Student: The target is a NifU N-terminal domain-containing protein of the NIF system for FeS cluster assembly, from a Pseudomonadota bacterium: MPCNDTTSSITVEINKDDELVDYQYEKISCGKAIGERGDYLNFCLGKKIEQIADIPFQEALKKCNIENSEGEFLLYLEWKALRELLRQYLGMERDSDSDRYKIAEITADEDRTSVEMIIRPPDEMPPIISCGEMKH

The starting nanobody, numbered sequentially along the chain, is: EVQLVESGGGLVQPGGSLRLSCAASGGTPYYNEMGWFRQAPGKEREFVAAIYWNLGIAAYADSVKGRFTISADNSKNTAYLQMNSLKPEDTAVYYCAKRRGPGDYDWGQGTLVTVSS

Tutor: All structures and outcomes here come from computation, with nothing measured by experiment.

Student: What does Tyr30→Ser + Ile57→Phe do, in the binder's CDR1 and CDR2?

Tutor: The starting design has no reliable placement, so neither old residue has known contacts. The modelled interaction gets weaker. This candidate has no reliable placement either, which leaves the cause open.

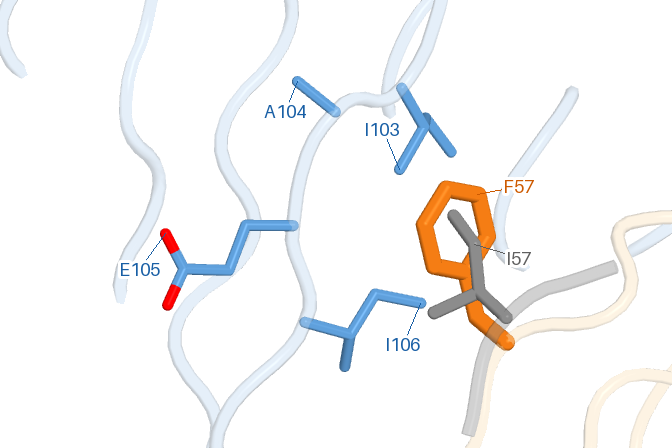
Ile57→Phe near target Ile103, Ala104, Glu105 and Ile106, with the old side chain gray, the new one orange and target residues blue. These views use one predicted model apiece and draw its polar contacts as dashes; a bond that most other predictions lack is treated as absent in the text.

Student: And Ala59→Trp, in CDR2?

Tutor: Again the old contacts are unknown. The much larger side chain weakens the modelled interaction, and the pose remains too uncertain to say why.

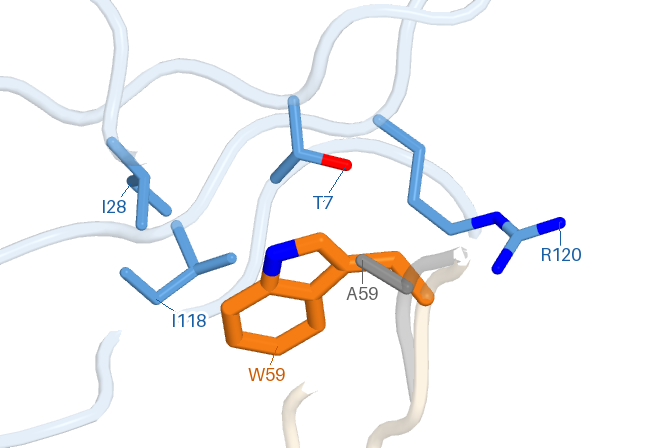
Ala59→Trp near target Thr7, Ile28, Ile118 and Arg120, with the old binder laid onto the new pose.

Student: What about Pro102→Ser, in CDR3?

Tutor: The proline has no established partner. The modelled interaction gets stronger, and this becomes the parent sequence, the one later replacements build on. A credible pose appears, with Ser102 hydrogen-bonding to target Glu50 through both backbone and side chain. Proline restricts the backbone and lacks an amide hydrogen, so removing it may let the loop settle against the target.

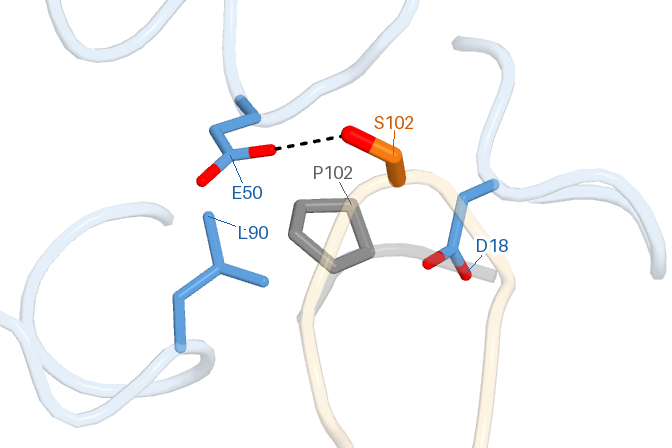
Pro102→Ser with target Asp18, Glu50 and Leu90.

Student: Next door, how does Gly103→Tyr fare?

Tutor: The glycine's backbone hydrogen-bonds to target Asp18. With tyrosine the modelled interaction is weaker, and the pose becomes uncertain. The loop may need glycine's small size or flexibility to approach Asp18.

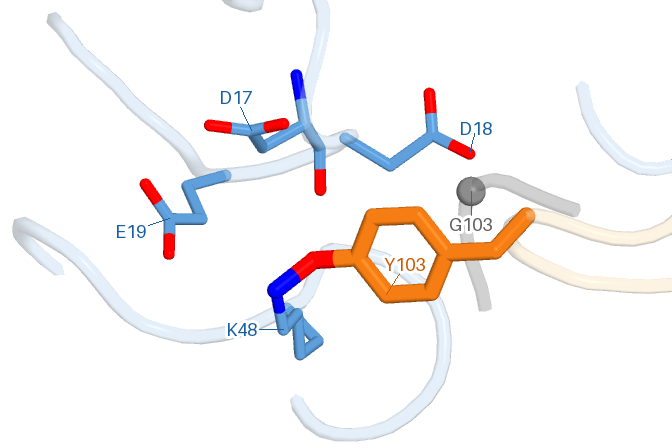
Gly103→Tyr with target Asp17, Asp18, Glu19 and Lys48.

Student: Ser102 has those hydrogen bonds to target Glu50. What happens with Ser102→Val?

Tutor: The modelled interaction stays about level, and the parent sequence keeps serine. Valine rests against target Asp18, Lys48 and Glu50. Binder Tyr31 gains a hydrogen bond to Glu50, while binder Arg99 loses one to target Tyr89. These changes may offset each other, and serine's hydroxyl appears dispensable.

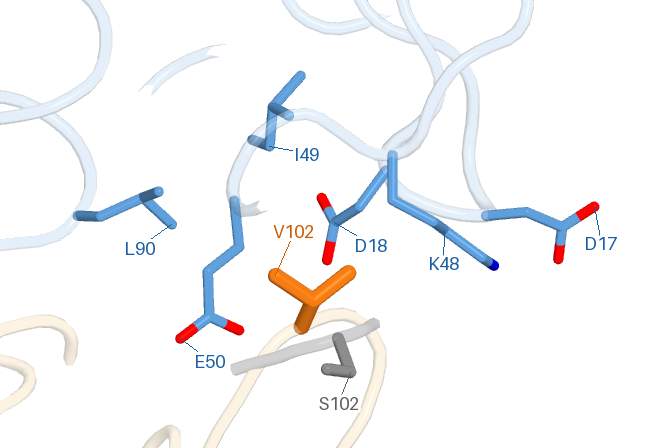
Ser102→Val with target Asp17, Asp18, Lys48, Ile49, Glu50 and Leu90.

Student: What comes of Glu33→Tyr, in CDR1?

Tutor: The glutamate only grazes target Tyr89. The modelled interaction weakens, and the binder no longer has a dependable placement. The ring may be too bulky here, though the contacts cannot show that.

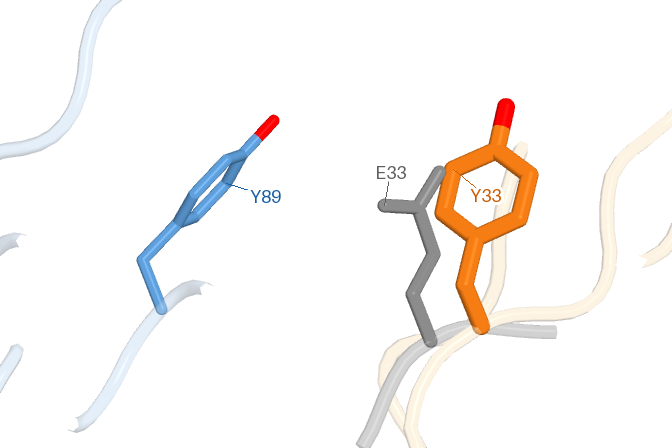
Glu33→Tyr with target Tyr89.

Student: And Gly101→Leu, in CDR3?

Tutor: This glycine just brushes target Glu50. Leucine gives a weaker modelled interaction and an unsettled pose. A large side chain may crowd the loop or disturb its bend.

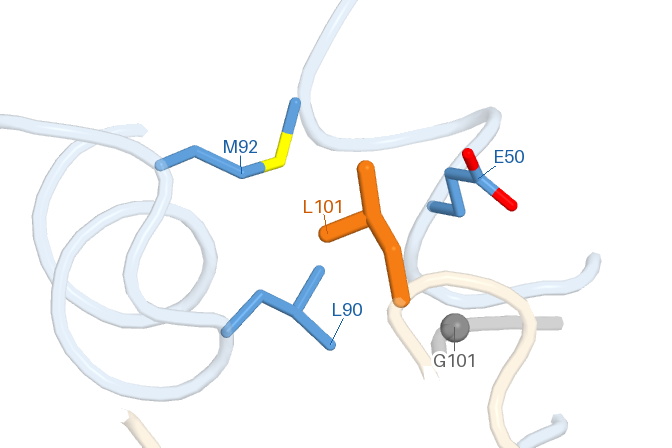
Gly101→Leu with target Glu50, Leu90 and Met92.

Student: Does Trp53→Arg, in CDR2, make a difference?

Tutor: The tryptophan has no lasting contact with the target. The modelled interaction strengthens, so Arg53 joins the parent sequence. Arginine has no lasting contact either, but binder Tyr31 now lies against target Glu50 and hydrogen-bonds to it. The effect is presumably indirect.

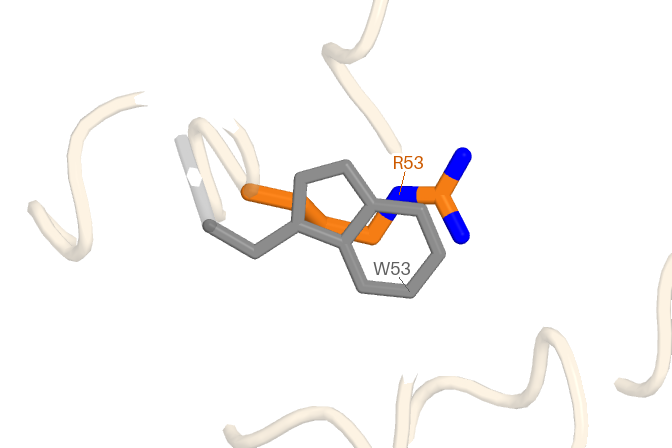
Trp53→Arg, with no target residue close enough to draw.

Student: How about Tyr31→Ser + Arg99→Tyr, in CDR1 and CDR3?

Tutor: Besides its contacts with target Glu50, Tyr31 leans on target Leu90 and shares a backbone hydrogen bond with it. Arg99 forms a salt bridge with target Asp18. The modelled interaction gets much weaker, with no trustworthy pose. Serine lacks the ring's reach and tyrosine lacks arginine's charge, so either loss could be responsible.

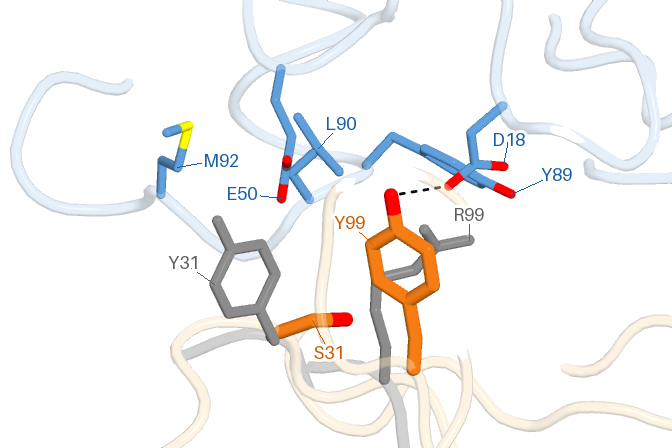
Tyr31→Ser + Arg99→Tyr with target Asp18, Glu50, Tyr89, Leu90 and Met92.

Student: What does Asn32→Ser + Gly101→Arg do?

Tutor: Asn32, in CDR1, lightly touches target Leu90 and Gly91, and Gly101 skims target Glu50. The modelled interaction weakens sharply, and the placement becomes unreliable. Trouble with bulk at 101 would fit the leucine result, but the serine could also contribute.

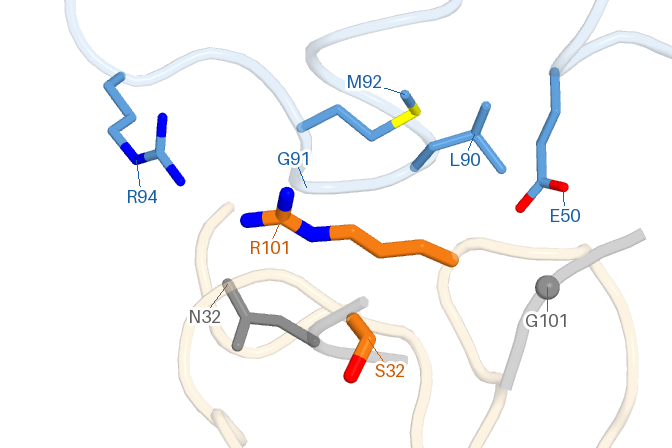
Asn32→Ser + Gly101→Arg, laid onto the parent's pose, with target Glu50, Leu90, Gly91, Met92 and Arg94.

Student: And Arg99→Leu by itself?

Tutor: Arg99 supplies the salt bridge to target Asp18. The result is a far weaker modelled interaction, without a settled pose. Leucine can neither pair with a carboxylate nor donate a side-chain hydrogen bond. Together with the tyrosine candidate, this suggests that the long, positive side chain anchors CDR3.

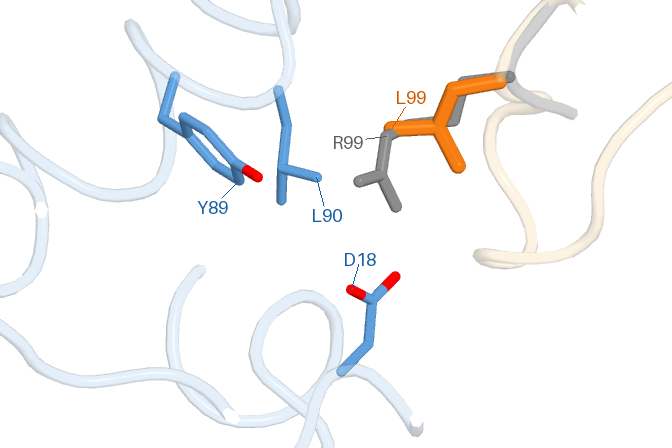
Arg99→Leu, laid onto the parent's pose, with target Asp18, Tyr89 and Leu90.

Student: What follows from Asn32→Gly + Tyr52→Trp?

Tutor: Asn32 is only marginally in contact with target Leu90 and Gly91, while Tyr52, in CDR2, sits against target Tyr89 and Ile106. The modelled interaction gets much stronger, and both replacements enter the parent sequence. Trp52 keeps the same partners, and Gly32 just grazes Leu90. The broader ring may cover this hydrophobic patch better, or glycine may relax CDR1; their contributions cannot be separated.

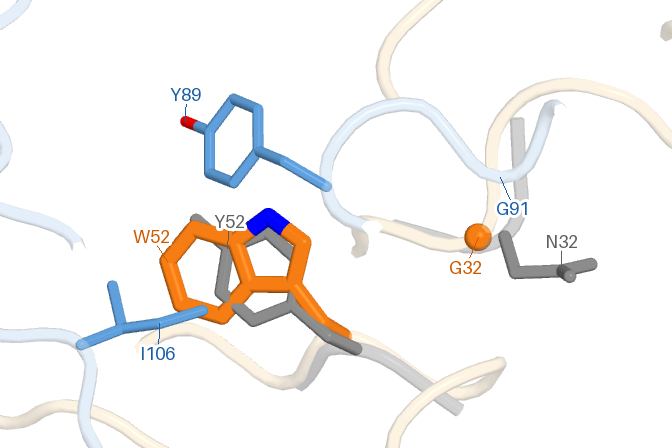
Asn32→Gly + Tyr52→Trp with target Tyr89, Gly91 and Ile106.

Student: How does Tyr30→Ser + Arg100→Asn turn out?

Tutor: Tyr30 rests on target Met92, and Arg100, in CDR3, has no consistent partner. The modelled interaction is essentially unchanged, so the parent sequence stands. Neither new residue holds a contact, and the pose shifts. Binder Trp52 gains a hydrogen bond to target Tyr89's backbone, while binder Asp104 comes near the similarly negative target Glu50. Binder Tyr31 leaves target Leu90, and binder Arg99 and Gly103 lose their hydrogen bonds to target Tyr89 and Asp18, respectively. The shifted arrangement apparently serves about as well.

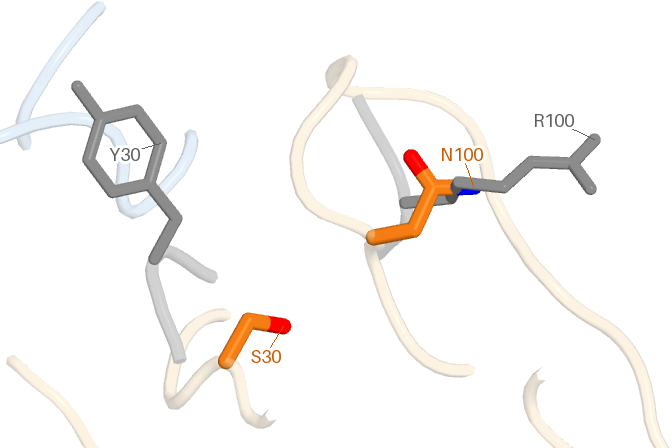
Tyr30→Ser + Arg100→Asn, with the old binder laid onto the new pose and no target residue close enough to draw.

Student: What about Ser102→Gln?

Tutor: In the current parent sequence, the serine only brushes target Asp18, Lys48, Ile49 and Glu50. Glutamine makes the modelled interaction stronger and is carried forward. Its backbone hydrogen-bonds to Glu50. Since that bond does not use the side chain, glutamine may help by positioning the loop.

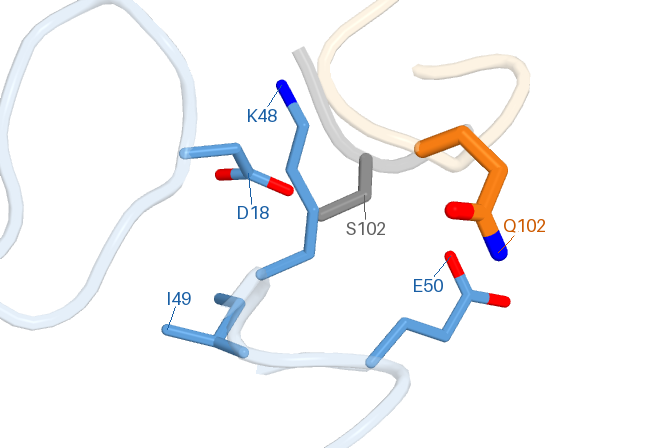
Ser102→Gln with target Asp18, Lys48, Ile49 and Glu50.

Student: And Trp52→Phe + Gln102→Pro?

Tutor: Trp52 covers target Tyr89 and Ile106, and Gln102 has its backbone bond to target Glu50. The modelled interaction becomes far weaker, and the pose is in doubt. Proline cannot donate that bond, and its earlier removal helped, so it is a plausible cause. The smaller ring at 52 may cost something too.

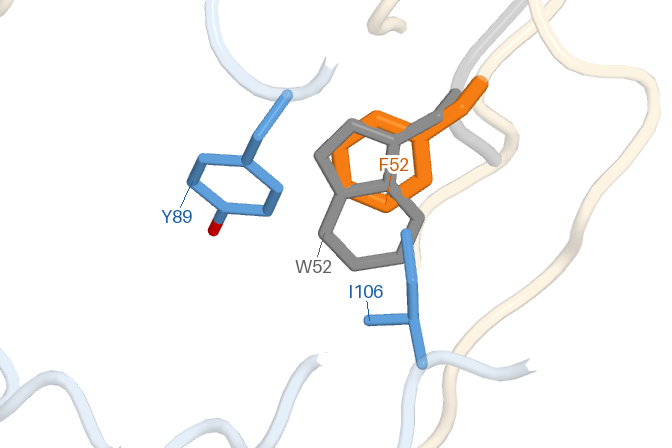
Trp52→Phe with target Tyr89 and Ile106.

Student: What happens with Ala59→Asn?

Tutor: The alanine nestles against target Thr107. The modelled interaction gets much weaker. Asparagine keeps that contact and even adds a hydrogen bond to target Ala108's backbone. However, binder Tyr30 leaves target Met92, and framework Glu46 leaves target Glu110, losing both packing and a close approach of like charges. The larger side chain may nudge the binder out of place, and an added hydrogen bond need not pay for that.

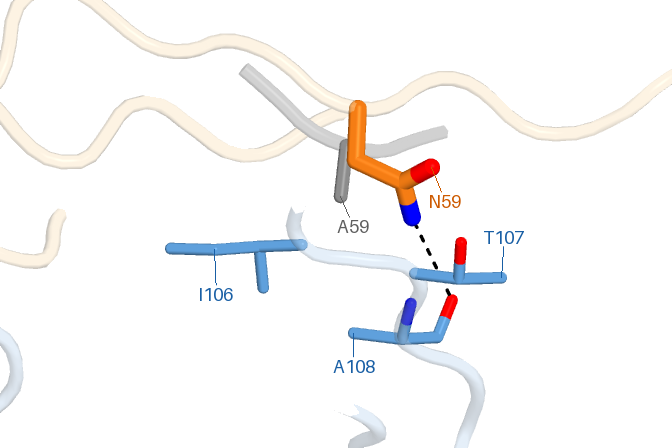
Ala59→Asn with target Ile106, Thr107 and Ala108.

Student: What does Gly101→Arg + Gly103→Lys do?

Tutor: Gly101 grazes target Glu50, and Gly103's backbone bonds to target Asp18. This pair greatly weakens the modelled interaction. Both new residues only skim Glu50, with Arg101 also brushing target Met92, and neither forms a salt bridge. The Asp18 bond disappears, and binder Tyr31 loses its hold on Glu50 and target Leu90. Bulk in this loop probably outweighs any attraction to the nearby acids.

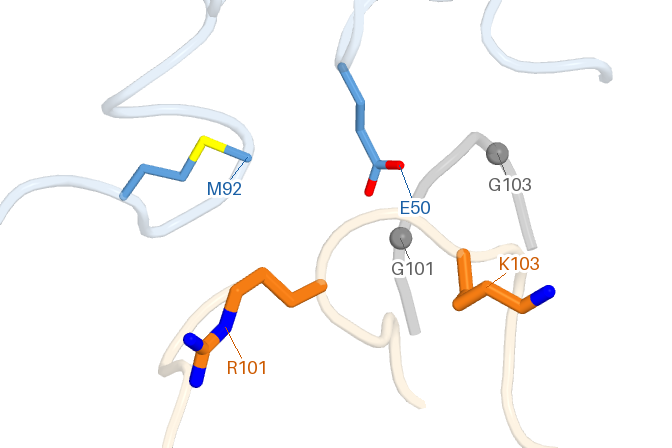
Gly101→Arg + Gly103→Lys with target Glu50 and Met92, the old binder laid onto the new pose.

Student: And Gly103→Arg alone?

Tutor: Starting from the same backbone bond to target Asp18, the modelled interaction again ends up much weaker. Arginine finds no stable partner, binder Tyr31 stops packing against target Glu50, and binder Glu46 stops packing against target Glu110. As with tyrosine and lysine, a large side chain seems incompatible with the loop's fit here.

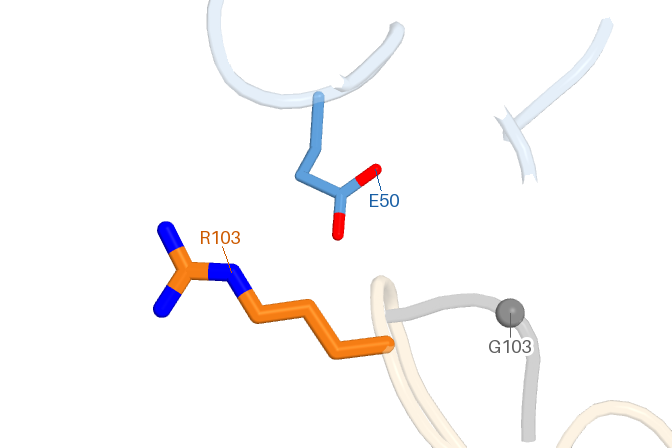
Gly103→Arg with target Glu50, the old binder laid onto the new pose.

Student: Which design comes out best overall?

Tutor: The one carrying Asn32→Gly + Tyr52→Trp + Trp53→Arg + Pro102→Gln. Its modelled interaction is much stronger than the starting design's, and its interface is confidently predicted.

Its sequence is: EVQLVESGGGLVQPGGSLRLSCAASGGTPYYGEMGWFRQAPGKEREFVAAIWRNLGIAAYADSVKGRFTISADNSKNTAYLQMNSLKPEDTAVYYCAKRRGQGDYDWGQGTLVTVSS

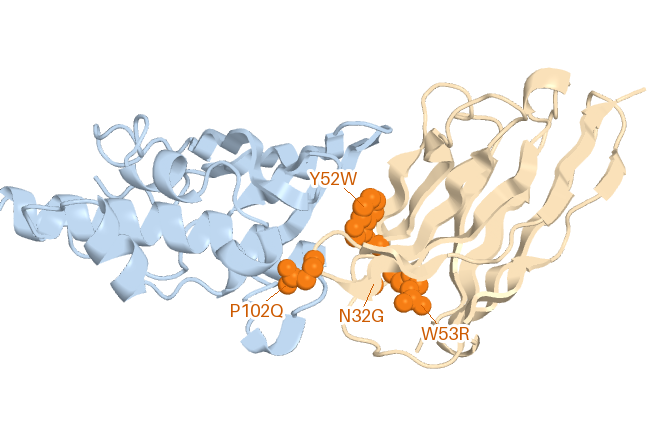
The whole final complex, with the target pale blue, the binder pale orange and side chains that differ from the start as orange spheres.

Student: So what does this target want from a binder?

Tutor: The predictions favor a positive, hydrogen-bonding side chain at binder position 99, where arginine pairs with target Asp18, bonds to target Tyr89 and lies against target Leu90. Nearby, they favor glycines at 101 and 103 and glutamine at 102, with the backbones of 102 and 103 bonding to target Glu50 and Asp18, respectively.

Aromatic residues carry much of the packing: binder Tyr31 against target Glu50 and Leu90, and binder Trp52 against target Tyr89 and Ile106, though tryptophan's benefit appears only together with Gly32. Position 59 does best small, against target Thr107. Arginine is preferred to tryptophan at 53, without direct contact.

Other modelled contacts are not tested individually. Binder Leu55 and Ile57 offer hydrophobic surface around target Ile103, binder Asn54 hydrogen-bonds to target Gln88 and Glu93, and framework Phe47 lies along target Ala108 to Glu110.

The predictions argue against proline at 102, tyrosine at 33, bulk at 59, 101 or 103, and giving up the charge at 99. Even beside the target's acidic residues, added positive charge in place of the CDR3 glycines is disfavored.